# Fitting a helical minibinder to a NYN domain

A surface of aromatic rings and small aliphatic side chains offers few charges to steer a partner into place. A binder has to cover those groups while satisfying the polar backbone between them. That is the problem at this helix-and-loop site on a NYN domain-containing protein from Actinomadura.

Target sequence: MLIDLENMLYERSRRVDDARAAKRIEAILDTAGPVQHTFVVGGQWAFIPHVALLAARSLPPFELVRPAPDSADRVLLDRGEFLASTGYTDFFIASRDRIFAPFASSYRTTVITPSRRGLSRALEDAAAEVIVLTCG

Starting binder, 84 residues: SVDRGLRFFDSAERKIKKKKDEVEEKGEDNEDTSEFFNSALKLVRVYRKKFKKKEGSSPEALRKVLRSFLRYLFILIRLYFDAQ

Predicted structure:
């Protein structure tokens, strides 16, 4: 599973409050269920409030990237291609960003999103399935 | 051994609270430092609960919980320093 943490936790360049953010993180993990690998990528200030939640869920160490428009996306895509090269065929992606659309066209991908607002049409069209979280 | 581990987590919580209060008293706190201290306190509380749930488990199981705590604590500290 590939989680674009900042994309999931920000609305119109504002971070949602920590309680709402924690509910979204839990809902993403619950929706995907047990998966073999989880990569969570984002900037420091997306992670700092939620380290204890991630630790409670026993996730592997998350990957920190510098805040830049496409830094997290490149890392997540690189991790996804690596996993595909080892034989994985089915993926979860928690992001709304169109940059994931080519990956979702190449590999069977379920997209997880808080709402259809902000979901790229290219990504929606490429995904095998889109799951909209009920927690908002 | 379990009691010693629980006292370790209680001590860690007290030290973090004391440092948070010192920063606030000096007027040196900001949104970033508050998030760091609050996340550190949550992490201690999560792992104190995990450690207590392992009461009666092997010493290896208890050490695994402690190592996991230290790993995540160092990750949190590194995140904070990298954000400065």
């Amino acid at each position: 599973m590939l989680i674009d943490l900042e994309n999931m936790l920000y609305e119109r360049s504002r971070r949602v409050d920590d309680a709402r953010a924690a509910k979204r993180i839990e809902a993403i993990l619950d929706t995907a269920g047990p998966v073999q690998h989880t990569f969570v990528v984002g900037g420091q200030w997306a992670f700092i409030p939620h380290v204890a939640l991630l630790a409670a869920r026993s996730l592997p160490p998350f990957e920190l990237v510098r805040p830049a428009p496409d830094s997290a996306d490149r890392v997540l895509l690189d991790r996804g291609e690596f996993l595909a090269s080892t034989g994985y065929t089915d993926f979860f992606i928690a992001s709304r960003d169109r940059i994931f659309a080519p990956f979702a066209s190449s590999y069977r991908t379920t997209v997880i999103t808080p709402s259809r607002r902000g979901l790229s049409r290219a990504l929606e069209d490429a995904a095998a399935e889109v799951i909209v979280l009920t927690c908002g | 051994s379990v009691d010693r581990g629980l006292r370790f987590f209680d001590s860690a919580e007290r030290k973090i609270k004391k440092k948070k209060d010192e920063v606030e008293e000096k007027g040196e706190d900001n949104e970033d430092t508050s998030e760091f201290f609050n996340s550190a306190l949550k992490l201690v509380r999560v792992y104190r609960k995990k450690f207590k749930k392992k009461e009666g488990s092997s010493p290896e199981a208890l050490r695994k919980v402690l190592r996991s705590f230290l790993r995540y604590l160092f990750i949190l500290i590194r995140l904070y320093f990298d954000a400065q």

The binder meets the site with its second and third helices. Every structure and binding effect described here is a computed prediction, with no measurement behind it. Each variant is built on and compared with the baseline, the best design up to that point.

## 1. D32I/L79A/D82E

Binder D32 lies against target W45, L79 touches target Q44, I48, F62 and L64, and D82 makes a backbone hydrogen bond with target Q44. What does D32I/L79A/D82E do?

Result: Predicted affinity rises, and this becomes the baseline. I32 covers target W45 and I48, A79 keeps leucine's partners except F62, and E82 only grazes the target. Isoleucine plausibly suits this nonpolar patch better than aspartate, though this variant cannot apportion the credit.

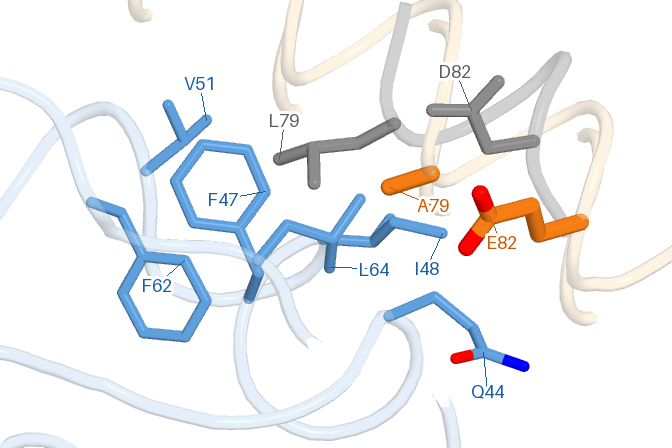
L79A and D82E near target Q44, I48 and L64, with old side chains gray, new ones orange and target residues blue. Only one of the repeated predictions is pictured each time, with dashes for its possible hydrogen bonds; the description keeps to bonds found in a majority of the models.

## 2. Y72W

Binder Y72 touches target V51, L54, A55, P60 and P61, and hydrogen-bonds to the backbone of L59 and P60. How does tryptophan compare?

Result: Y72W scores above the baseline and is carried forward. The hydrogen bonds disappear, but the indole reaches target F47 and F62. The added nonpolar burial probably outweighs the lost bonds.

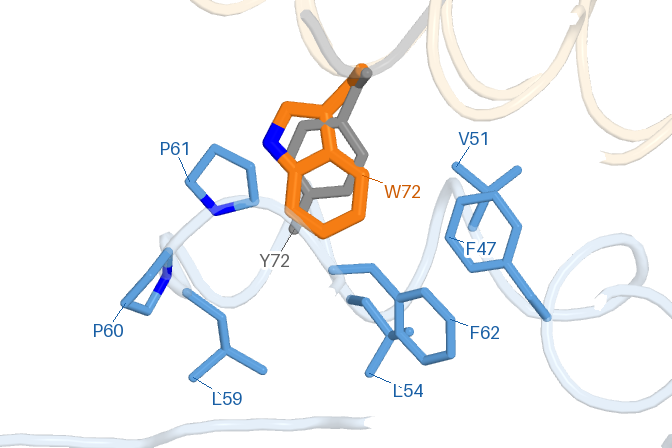
Y72W among target F47, V51, L54 and F62.

## 3. I32L/V46K/E82Q

Binder I32 covers target W45 and I48, V46 touches target A56, and E82, in the current model, makes a backbone hydrogen bond with target Q44. What follows from I32L/V46K/E82Q?

Result: Predicted affinity falls sharply. L32 keeps both partners, but K46 brings a charge against target A52 and A56. The bond to Q44 is lost, as is one from binder K50 to target A55. Any of these changes could contribute.

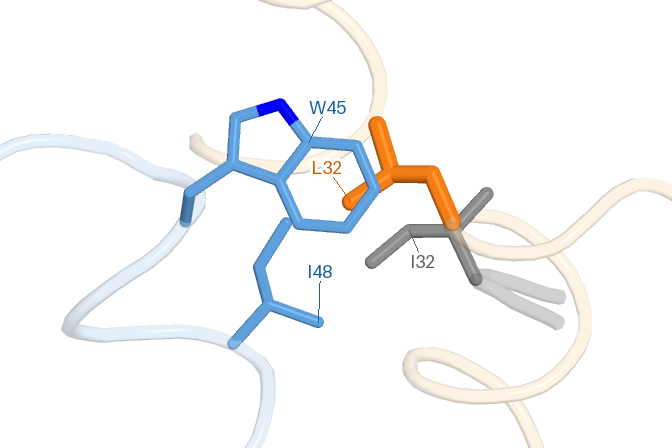
I32L beside target W45 and I48.

## 4. L76R/E82H/A83S

Binder L76 sits against target F47, I48 and V51, while E82 bonds to target Q44 and A83 touches target W45. How does L76R/E82H/A83S fare?

Result: It scores far below the baseline, with no reliable binding arrangement. Arginine among three nonpolar side chains is the likeliest cause, although it is not tested alone.

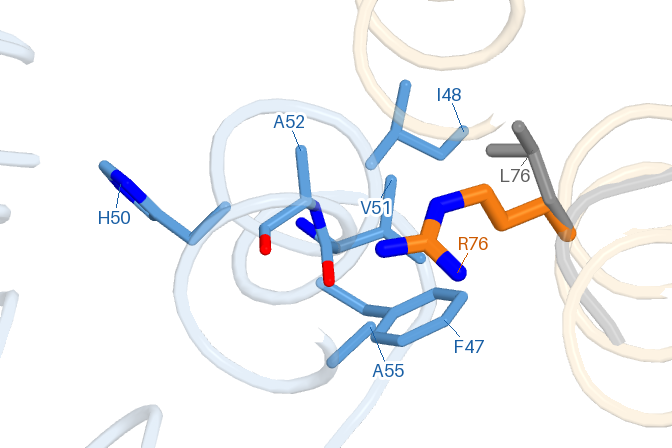
L76R near target F47, I48 and V51, with the variant overlaid on the earlier design's pose.

## 5. I32D

Binder I32 spans target W45 and I48. What happens when aspartate alone returns?

Result: Predicted affinity decreases. D32 touches W45 but loses I48. This isolates one mutation from the first variant and suggests that nonpolar coverage here is useful in itself.

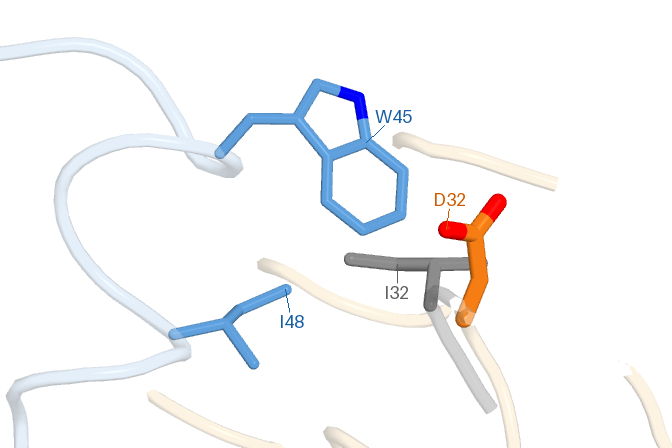
I32D next to target W45 and I48.

## 6. S39I/W72Y/A79S

Binder S39 hydrogen-bonds to the backbone of target I48, W72 lies between target F47 and F62, and A79 touches target Q44, F47, I48 and L64. What is the effect of S39I/W72Y/A79S?

Result: The combination is computed to be highly unfavorable, and the binder's placement becomes uncertain. Isoleucine cannot supply serine's side-chain hydrogen bond, tyrosine is smaller than tryptophan, and S79 adds polarity to a mostly nonpolar spot. These costs may add up.

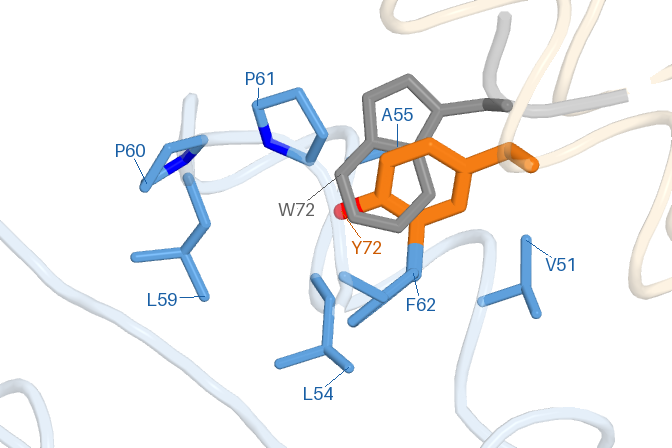
W72Y near target V51, L54, P61 and F62.

## 7. I32D/S68D/R78Q

Binder I32 covers target W45 and I48, and S68 has no consistent partner. R78 rests on target L64 and hydrogen-bonds to its backbone. Where does I32D/S68D/R78Q land?

Result: Below the baseline. D32 again loses I48, D68 finds no steady partner, and Q78 touches L64 without the bond. Since I32D is unfavorable alone, the other two need not be responsible.

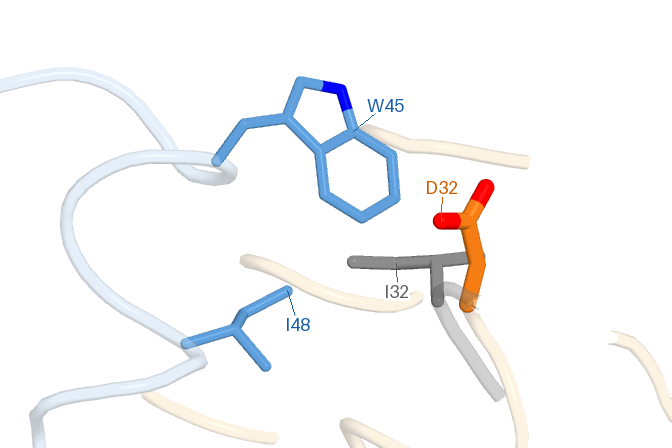
I32D with target W45 and I48.

## 8. A79P

Binder A79, in the third helix, nestles against target Q44, F47, I48 and L64. What does proline do here?

Result: A79P is predicted to destabilize the complex severely, leaving no dependable pose. Proline lacks the amide hydrogen that helical bonding requires, so it probably distorts the helix that also carries W72 and L76.

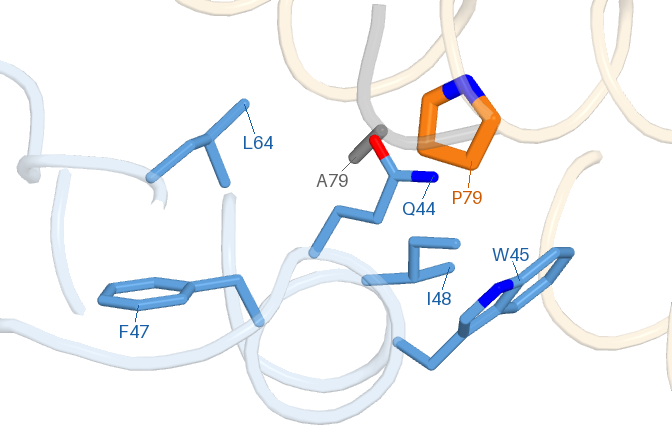
A79P near target Q44, F47, I48 and L64.

## 9. E31K/L76F/A79K

Binder E31 forms a salt bridge with target R15, while L76 and A79 both touch target F47 and I48. How does the site respond to E31K/L76F/A79K?

Result: Predicted affinity falls steeply, and the model settles on no clear pose. K31 may repel target R15, F76 may crowd the interface, and K79 may bury a charge. These effects cannot be separated.

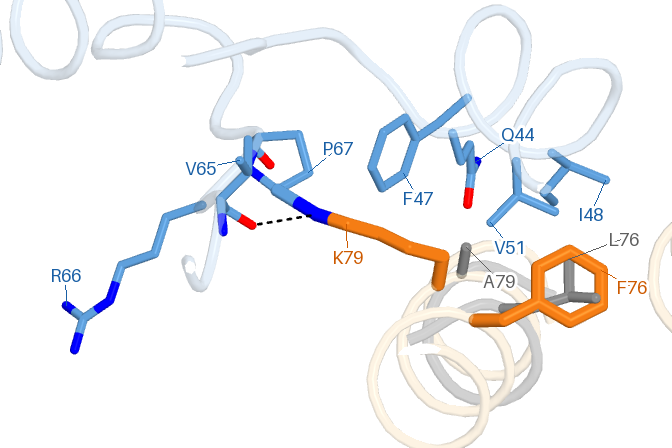
A79K and L76F near target Q44, F47, I48 and V51.

## 10. E35S/L43K/R78K

Binder E35 pairs with target R15, touches P49 and lies near the like charge of D18. Binder L43 touches target V51, and R78 bonds to target L64. What comes of E35S/L43K/R78K?

Result: The variant scores far below the baseline, with no trustworthy pose. Lysine facing target V51 is one suspect, and the lost salt bridge or the change at binder position 78 may contribute.

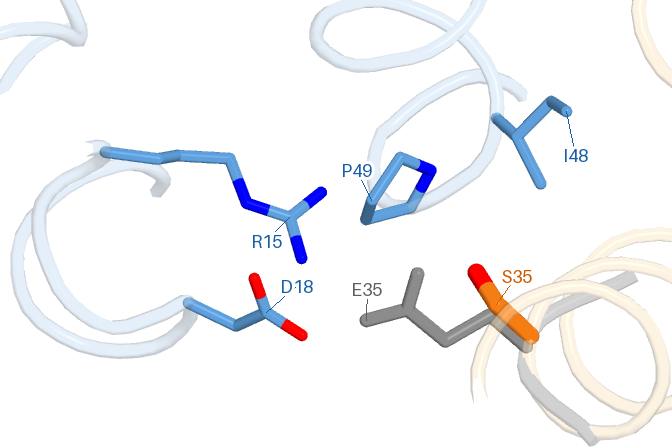
E35S near target R15, D18 and P49, with the variant overlaid on the earlier design's pose.

## 11. W72Y/R78F/Y80W

Binder W72 reaches target F47, L54 and F62, among others. R78 bonds to target L64, and Y80 only brushes target I48. What does W72Y/R78F/Y80W bring?

Result: Predicted affinity decreases. Y72 regains its backbone hydrogen bonds but loses target L54 and F62. F78 cannot bond to L64, and W80 stays peripheral. This fits the earlier preference for tryptophan at position 72 without isolating it.

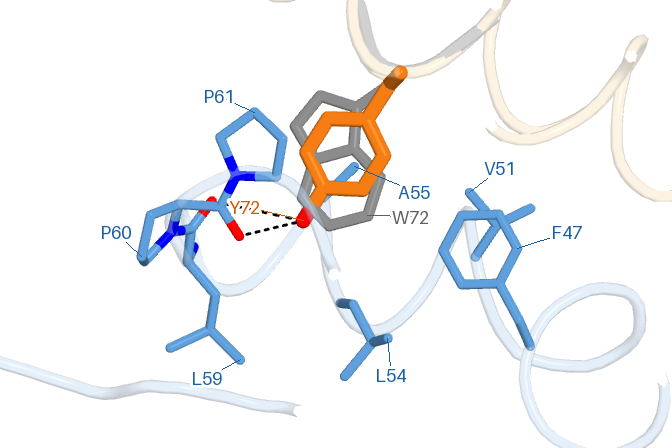
W72Y among target F47, L54, L59 and P60.

## 12. K18R/E35T/Y80M

Binder K18 has no lasting target contact, and Y80 skims target I48. Binder E35 touches target P49 and sits between R15 and D18. How does K18R/E35T/Y80M compare?

Result: It is predicted to stabilize the complex and becomes the baseline. T35 touches target I48 and P49, giving up both the salt bridge and the nearby like charge. R18 and M80 add no contacts, so threonine is the plausible, though unproven, source of the gain.

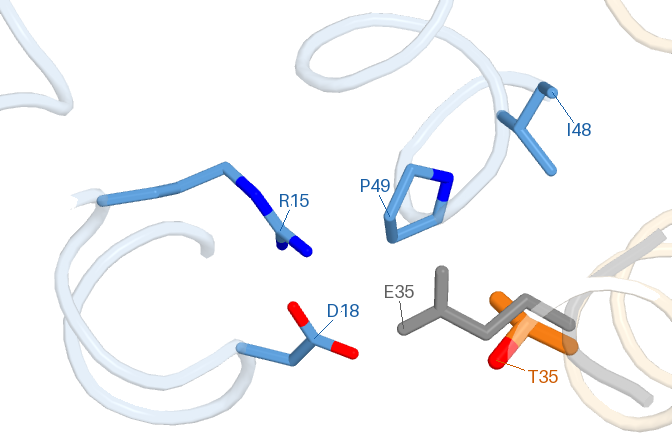
E35T near target R15, D18, I48 and P49.

## 13. V46Y

Binder V46 rests on target A56. What changes with an aromatic ring here?

Result: V46Y is computed to be unfavorable. Y46 still touches A56, but binder K50 loses its hydrogen bonds to target A55 and S58. The ring may displace this neighbor a turn along the helix.

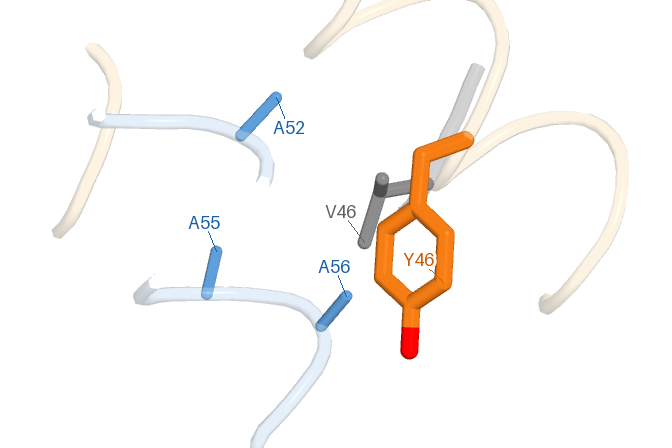
V46Y beside target A52, A55 and A56.

## 14. L43P/M80L/E82M

Binder L43 touches target V51, M80 grazes target I48, and E82 contacts and bonds to target Q44. What happens with L43P/M80L/E82M?

Result: Predicted affinity drops drastically, and no convincing pose emerges. Proline probably disrupts the second helix, though the other mutations may share the cost.

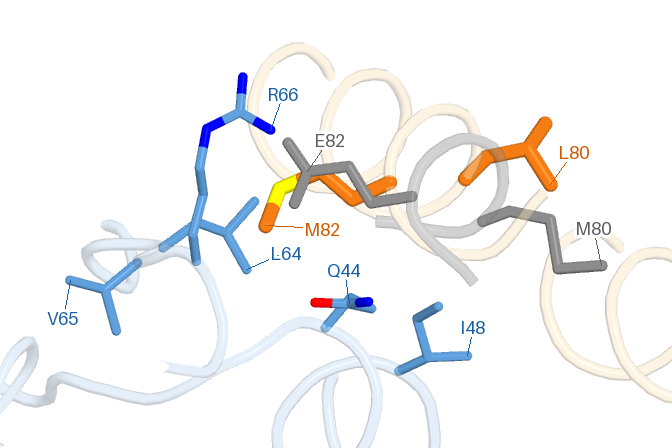
E82M and M80L near target Q44, I48 and L64.

## 15. F36L

Binder F36 makes only glancing contact with target I48. Does its identity matter?

Result: F36L scores below the baseline. L36 is just as peripheral, but binder I32 and T35 both lose contact with target I48. Phenylalanine may help hold them in position.

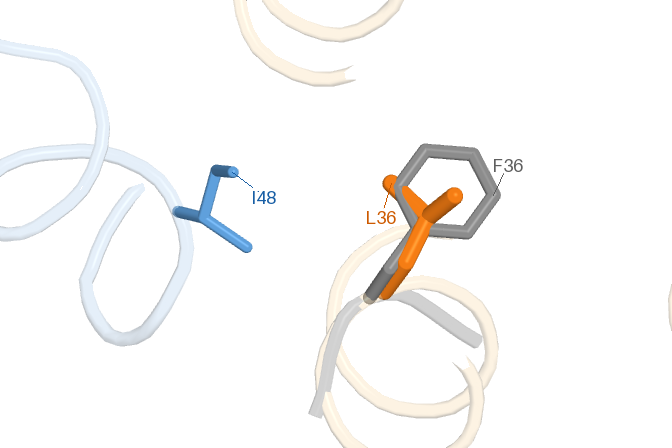
F36L near target I48.

## 16. K50R

Binder K50 hydrogen-bonds to target S58 and the backbone of A55. How does arginine compare?

Result: Predicted affinity is essentially unchanged, and lysine stays. R50 bonds to the backbone of target A55 and A56, apparently an even exchange.

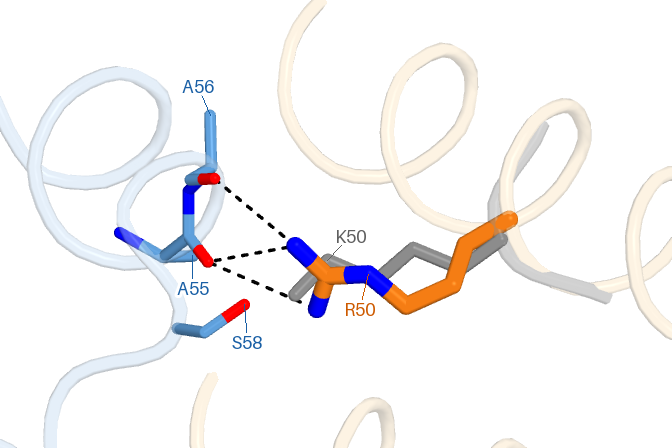
K50R near target A55, A56 and S58.

## What the predictions favor

The best design is variant 12, which carries K18R/D32I/E35T/Y72W/L79A/Y80M/D82E. It scores far above the start, and its interface is modelled with confidence.

Final binder: SVDRGLRFFDSAERKIKRKKDEVEEKGEDNEITSTFFNSALKLVRVYRKKFKKKEGSSPEALRKVLRSFLRWLFILIRAMFEAQ

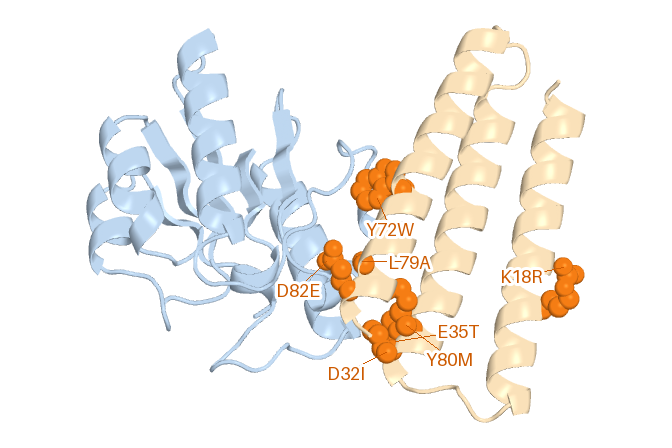
The final complex, with the target pale blue, the binder pale orange and side chains that differ from the start as orange spheres.

The predictions favor a nonpolar center. Binder W72 supplies a large aromatic surface between target F47 and F62, while I75, L76 and the small A79 also gather around target F47. Binder I32 covers target W45 and I48, assisted at I48 by T35 and perhaps indirectly by F36. Aliphatic L43 and compact V46 meet target V51 and A56.

Around this center, the favored design offers hydrogen bonds to the target's backbone: binder S39 to I48, lysine or arginine at 50 to A55, and R78 to L64.

The clearest things to avoid are proline at binder position 79, aspartate at 32, tyrosine at 46 and leucine at 36. Proline at 43 and positive charges at 43, 46, 76 or 79 also look unfavorable, though they appear only alongside other mutations.